A binder to this site on the DUF488 domain-containing protein must cover exposed aliphatic and aromatic side chains while accommodating the acidic and basic residues among them. Burying nonpolar surface is generally favorable, whereas stripping water from a charge is costly unless a partner replaces it. The binder here is a 118-residue nanobody, and each chain is numbered sequentially rather than by an antibody scheme.

Target sequence: MVKIYTAQIAKWRKCKELGVPLIDTTVKSGIKTFAPSWDIVSRVKAGTLSEVGYTEQYLAMMRVSFSNNKEEWLALLRDNEAIAIACYCTAGKFCHRYLLVDYLVKVCEHFGIAYELCGEIQ

Starting nanobody: EVQLVESGGRLVRTGGSLRLSCAASGSIFDNYLMGWFRQAPGKEREVVALILRRGRFAWHADFVKGRFTISRDNAKNTVYLQMNSLKPEDTAVYYCAALDTDKSRFYWGQGTQVTVSS

All structures and binding outcomes are computed, and none has been checked by experiment. Each candidate derives from the template, the best design up to that point. Residues belong to the binder unless identified as the target's.

## Candidate 1: D102→A + S104→A

By the model's reckoning, the D102→A + S104→A variant is a stronger binder than the starting design, and it becomes the template. In CDR3, D102 gives up a salt bridge to target K106 and a backbone hydrogen bond to target R63. Position 104 loses its hydrogen bond to the backbone of target A60 and rests against target E56 and L59. Neighboring residues may compensate: D100 takes over the salt bridge, and T101 gains a hydrogen bond to target D102.

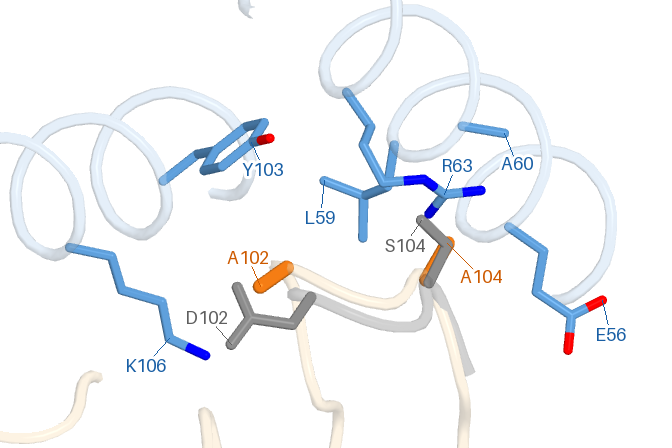
D102→A + S104→A near target E56, L59, A60, R63 and K106, with old side chains gray, new ones orange and target residues blue. These views use one predicted model apiece and draw its polar contacts as dashes; some don't hold up in repeat predictions, and the text doesn't count them.

## Candidate 2: R53→Y + A104→E

R53→Y + A104→E registers as a large predicted regression from the template and is discarded. In the template, R53 of CDR2 pairs with target E109, and A104 lies against target E56 and L59. The variant cannot be placed reliably, so its contacts are unknown. Repulsion between E104 and target E56 is plausible but cannot be separated from the effect of the tyrosine.

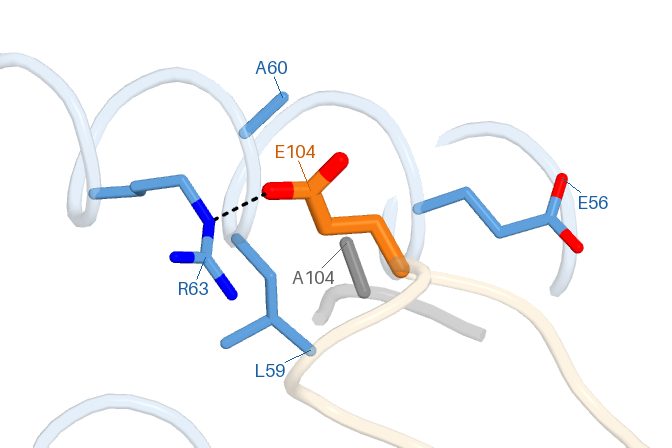
A104→E with target E56, L59, A60 and R63.

## Candidate 3: R53→D

Applied to the template, R53→D is predicted to be roughly binding-neutral and is not retained. The salt bridge to target E109 becomes a close approach of like charges, and D100 loses its pairing with target K106. However, D53 hydrogen-bonds to target Y115 and contacts target L117, while L52 meets target D102. These gains may offset the electrostatic cost.

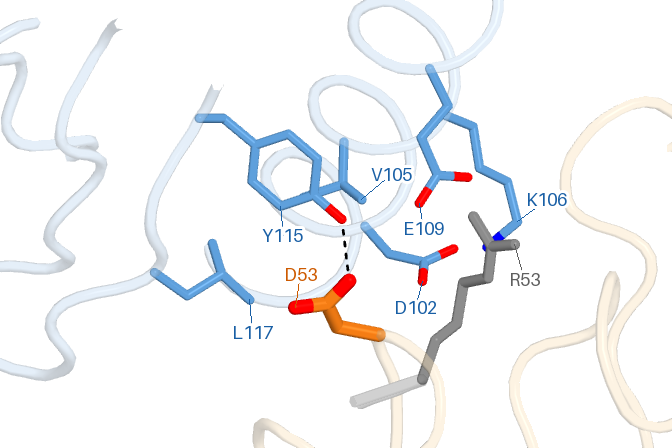
R53→D among target D102, K106, E109, Y115 and L117.

## Candidate 4: L52→F + F57→M

The binder bearing L52→F + F57→M is expected to engage the target more tightly than the template does, and both CDR2 mutations are carried forward. L52 only grazes target V101, D102 and L117, whereas F52 sits against all of these and target Y98. M57 preserves the contacts of F57 with target L117 and G119, though not C118. The larger ring at 52 probably fills this mostly nonpolar patch better, but neither mutation is tested alone.

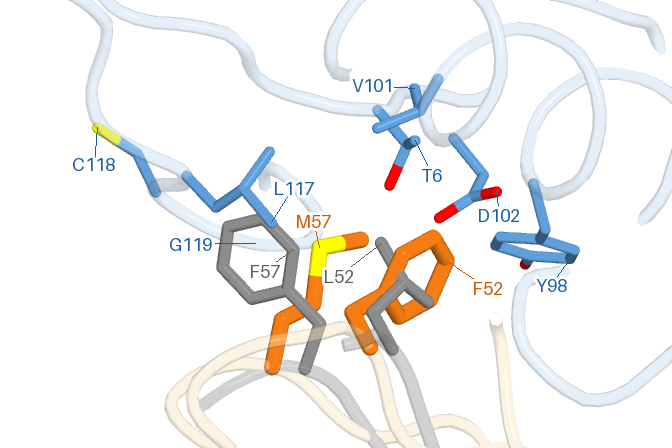
L52→F + F57→M beside target Y98, V101, D102, L117 and G119.

## Candidate 5: N31→S + M57→F

With N31→S + M57→F in place, the nanobody is predicted to bind far more loosely, so the template stands. Position 31 in CDR1 keeps its backbone hydrogen bond to target K106. The restored F57 contacts target Y98 instead of L117 and stays against target G119. Phenylalanines at both 52 and 57 might crowd each other, although the contacts do not explain so large a loss.

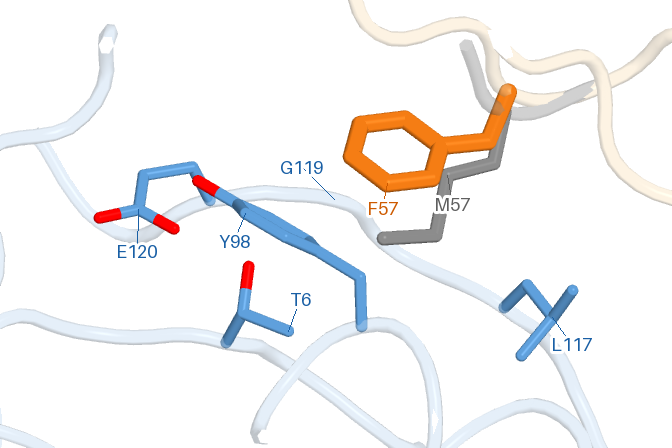
M57→F near target Y98, L117 and G119.

## Candidate 6: A102→M

The model rates the A102→M variant about as good a binder as the template, which keeps its alanine. Methionine maintains contact with target K106, and both it and T101 now reach target Y103. The added surface may only repay the cost of ordering a flexible side chain.

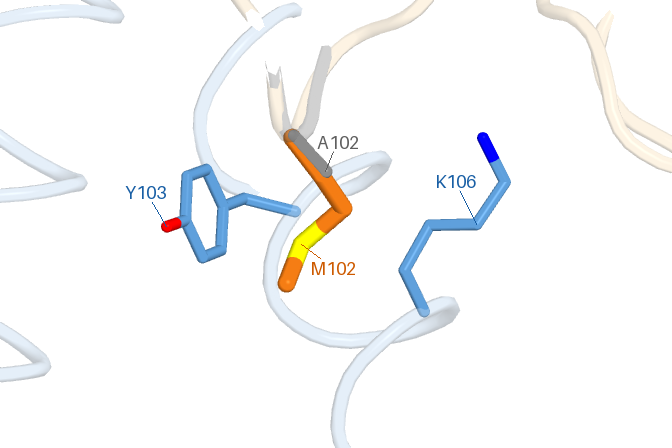
A102→M beside target Y103 and K106.

## Candidate 7: L50→F

L50→F brings essentially no predicted change from the template and is set aside. L50 in CDR2 already lies against target F94, and phenylalanine extends the contact to target Y98. There appears to be room for a ring but little to gain, perhaps because F52 and W59 already cover that tyrosine.

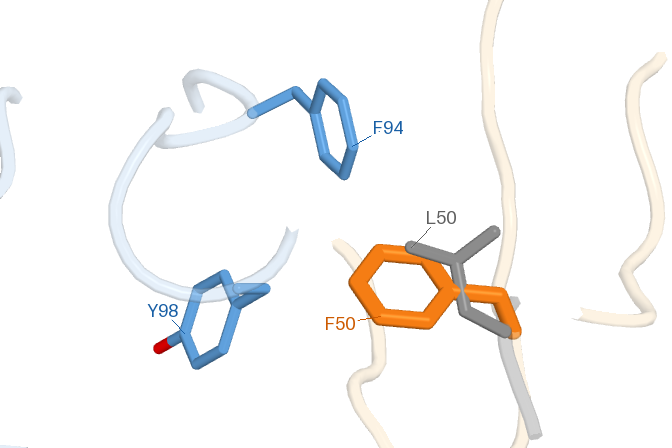
L50→F with target F94 and Y98.

## Candidate 8: R54→I

Introduced into the template, R54→I strongly disfavors modelled binding and is dropped. R54 in CDR2 merely brushes target E109 and Y115, whereas isoleucine settles against the tyrosine. Elsewhere, W59 and framework D62 lose their hydrogen bonds to the target backbone at A91 and G92, and T101 leaves target K106. The branched side chain may gain its local contact by shifting the binder away from the distant loop.

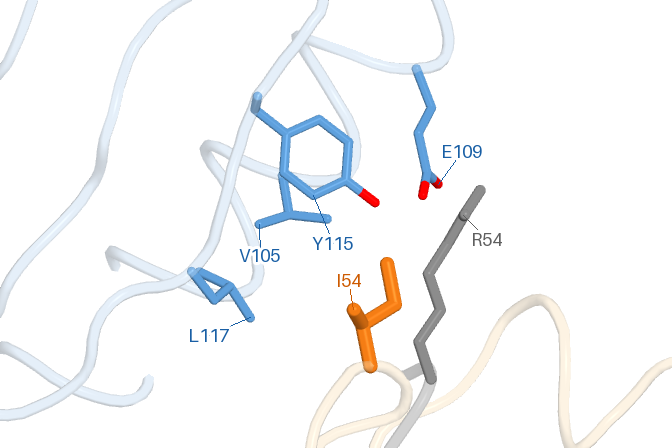
R54→I near target V105, E109, Y115 and L117.

## Candidate 9: A58→S + A102→D

The binder bearing A58→S + A102→D is computed to engage the target less tightly than the template does and is not kept. Position 58 in CDR2 has no persistent target contact with either side chain. D102 recovers its backbone hydrogen bond to target R63 and its salt bridge to target K106. Meanwhile, N31 loses its hydrogen bond to that lysine, R53 its salt bridge to target E109, and framework E44 its contact with target S50. These losses appear to outweigh the recovered bonds.

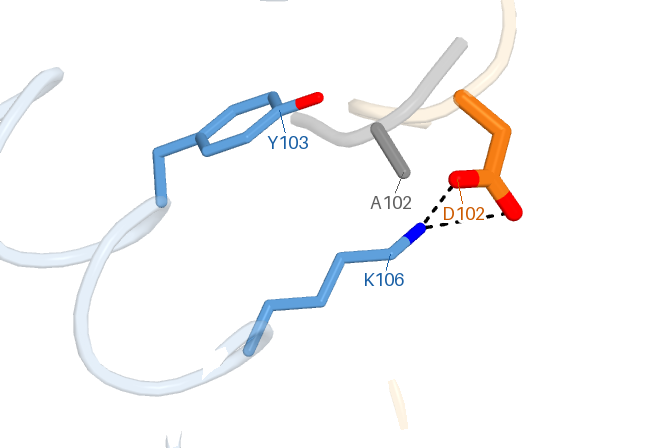
A102→D beside target Y103 and K106.

## Candidate 10: W59→I + T101→E

Once W59→I + T101→E is introduced, predicted binding is much looser, and the template is unchanged. W59 in CDR2 spans target G92, K93, F94 and Y98 and hydrogen-bonds to the backbone of target A91. Isoleucine, smaller and lacking the indole NH, retains only the tyrosine contact. E101 gains a salt bridge to target K106 but replaces a hydrogen bond to target D102 with like-charge proximity. Either mutation could account for the decline.

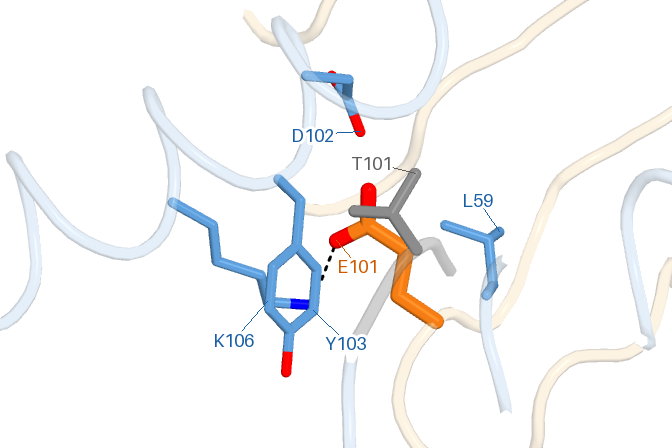
T101→E among target L59, D102, Y103 and K106.

## Candidate 11: L33→Y + R53→V

By the model's estimate, the L33→Y + R53→V variant is a far weaker binder than the template, and it is rejected. In the template, L33 of CDR1 contacts target D102, while R53 forms salt bridges with target D102 and E109. No dependable arrangement emerges for the variant, so crowding by tyrosine and the short reach of valine remain conjectures.

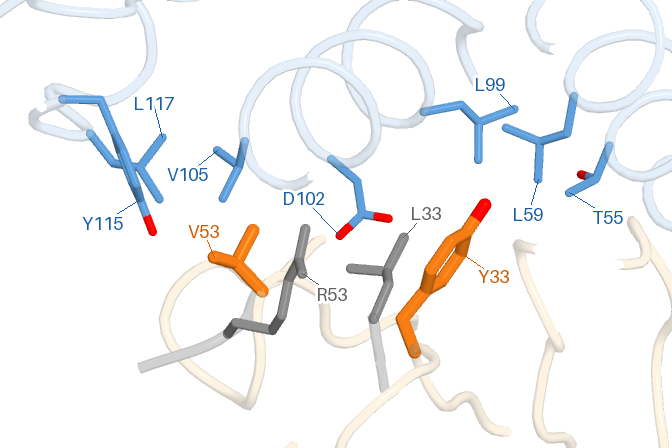
L33→Y + R53→V with target T55, L59, D102, V105 and Y115.

## Candidate 12: L99→M + A102→D

L99→M + A102→D marks a steep predicted regression from the template and goes no further. These CDR3 mutations replace L99, which lies against target T55 and L59, and A102, which meets target K106. The resulting complex is too uncertain to interpret. Aspartate at 102 again accompanies a poorer outcome, as in candidate 9, but again with another mutation present.

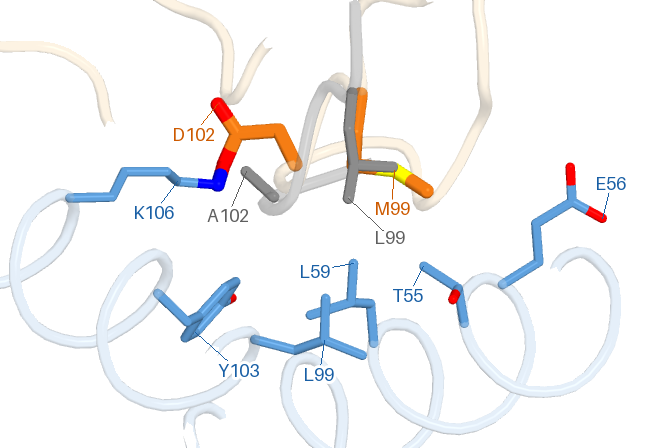
L99→M + A102→D near target T55, L59, Y103 and K106.

## Candidate 13: R54→D

Applied to the template, R54→D favors predicted binding and is carried forward. Aspartate exchanges the marginal contacts of arginine with target E109 and Y115 for contact with target L117, without the distant losses seen with isoleucine. A short polar residue may fit this position without displacing the binder. No new salt bridge or hydrogen bond appears, so the contacts explain the gain only in part.

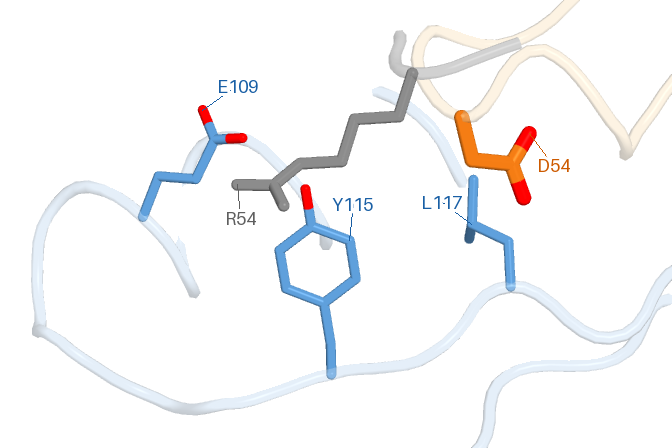
R54→D beside target E109, Y115 and L117.

## Candidate 14: L50→P + R53→L

The binder carrying L50→P + R53→L is expected to engage the target far less tightly than the template does and is discarded. Proline abandons target F94, as does framework V47. L53 contacts target D102 and L117 but cannot form the salt bridges of arginine, and F52 withdraws from target V101 and D102. Proline lacks a backbone NH and may distort the strand entering CDR2, although its effect is not isolated.

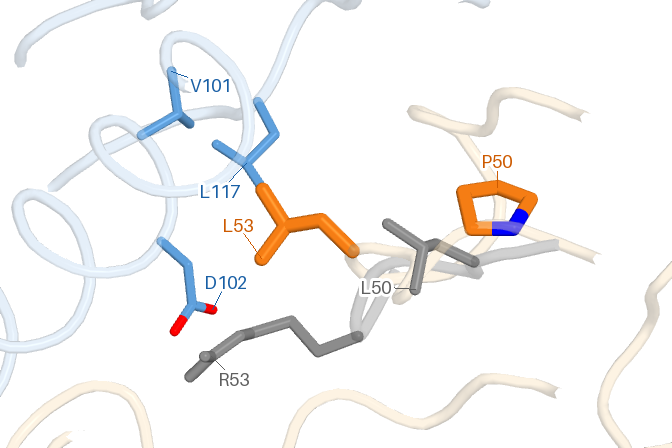
L50→P + R53→L near target V101, D102 and L117, with the old binder superposed on the new pose.

## Candidate 15: F52→N + R53→E + F106→M

With F52→N + R53→E + F106→M installed, the modelled nanobody binds much more loosely, and the template stands. N52 reduces a broad aromatic contact to a glancing one with target L117. E53 pairs with target K106 but approaches the like charge of target D102. In CDR3, M106 trades target V52 for E56, and W59 also loses its hydrogen bond to target A91. Loss of the ring at 52 is one plausible cause among several.

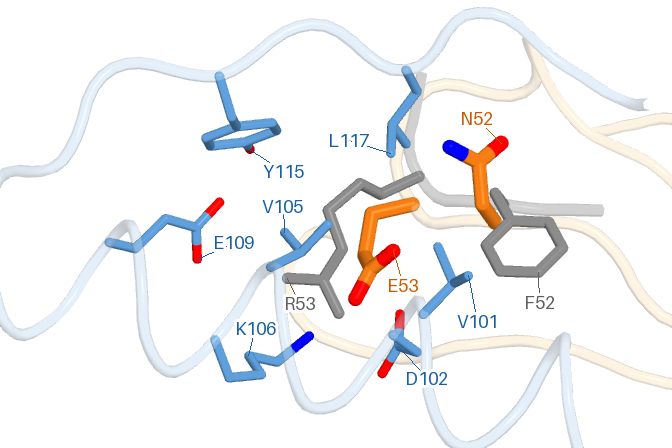
F52→N + R53→E among target V101, D102, K106, E109 and L117.

## Candidate 16: F106→L

The model judges the F106→L variant a stronger binder than the template, which it replaces. Leucine stays against target T55 but releases target V52. A102 gains contact with target K106, while L99 loses target T55 and L59. A smaller nonpolar side chain may let CDR3 settle more comfortably, but the contacts themselves do not explain the improvement.

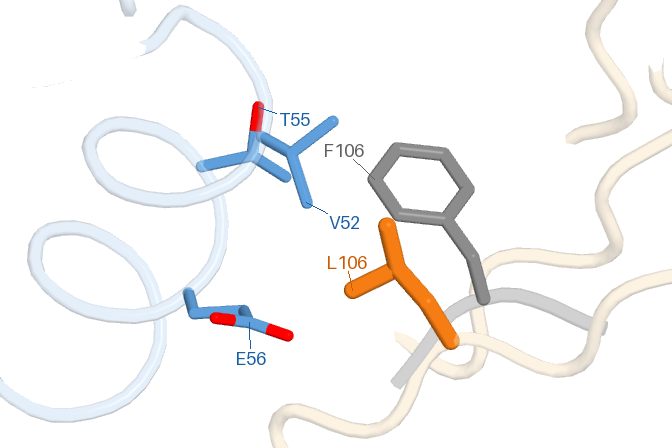
F106→L beside target V52, T55 and E56.

## Candidate 17: R105→K

R105→K yields no appreciable change from the template in predicted binding and is not adopted here. Neither side chain at this CDR3 position makes lasting contact with the target, and the positive charge is conserved, consistent with a neutral result.

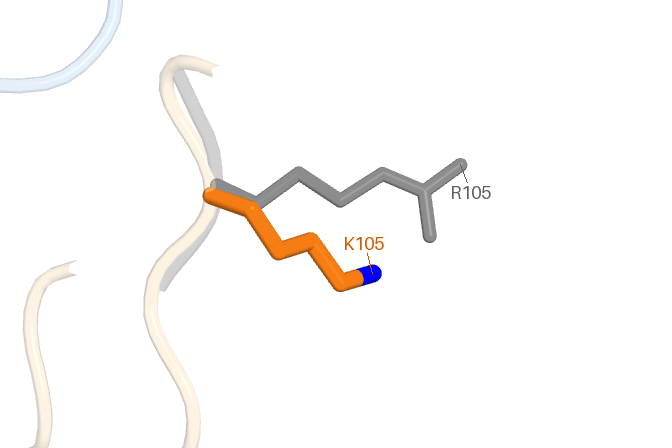
R105→K, with no target residue near enough to be drawn.

## Candidate 18: T101→S + K103→L + R105→K

Added to the template, T101→S + K103→L + R105→K favors computed binding and is retained. S101 keeps the hydrogen bond to target D102 and the contact with target L59, and also reaches target Y103. Position 103 still only skims target R63, and 105 remains unengaged. L99 regains target T55 and L59, and A104 meets target A60, suggesting a better-seated CDR3. Because R105→K alone is neutral, the gain probably involves 101, 103 or both.

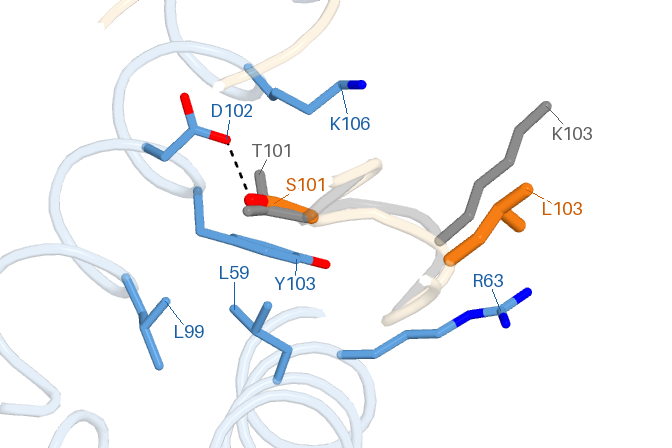
T101→S + K103→L near target L59, R63, D102 and Y103.

## Overall design and site preferences

Candidate 18 is the best design overall, with a confidently modelled interface and far better predicted binding than the start. It carries L52→F + R54→D + F57→M + T101→S + D102→A + K103→L + S104→A + R105→K + F106→L.

Final sequence: EVQLVESGGRLVRTGGSLRLSCAASGSIFDNYLMGWFRQAPGKEREVVALIFRDGRMAWHADFVKGRFTISRDNAKNTVYLQMNSLKPEDTAVYYCAALDSALAKLYWGQGTQVTVSS

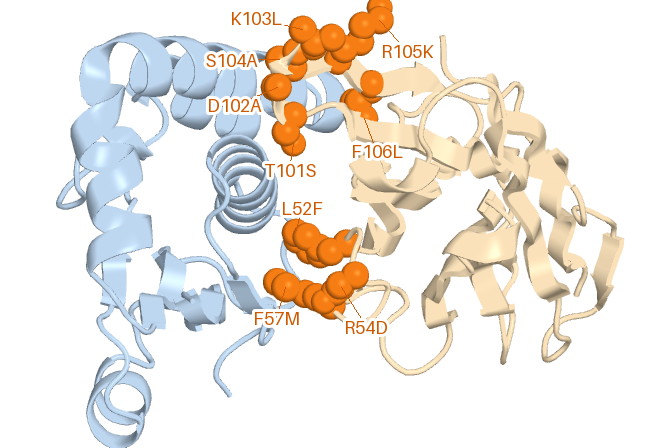
The final complex, with the target pale blue, the binder pale orange and side chains that differ from the start as orange spheres.

The predictions favor a CDR2 that covers the target's nonpolar surface: leucine or phenylalanine at 50 against target F94, F52 together with M57 around target Y98, V101 and L117, and W59 along the target A91–F94 loop. R53 pairs with target D102 and E109, although aspartate is tolerated there in an earlier template. At 54, aspartate is preferred to arginine. Framework F37 and W108 against target V52, and backbone hydrogen bonds from V47 and D62, extend the interface, but these positions are never varied.

In CDR3, the predictions favor a small hydroxyl residue at 101 facing target D102, alanines at 102 and 104, and leucine at 106, with L99 against target L59 and D100 paired with target K106. They argue against isoleucine at 54 and, on evidence from combined mutations only, against proline at 50, loss of the rings at 52 or 59, and acidic residues at 101, 102 or 104.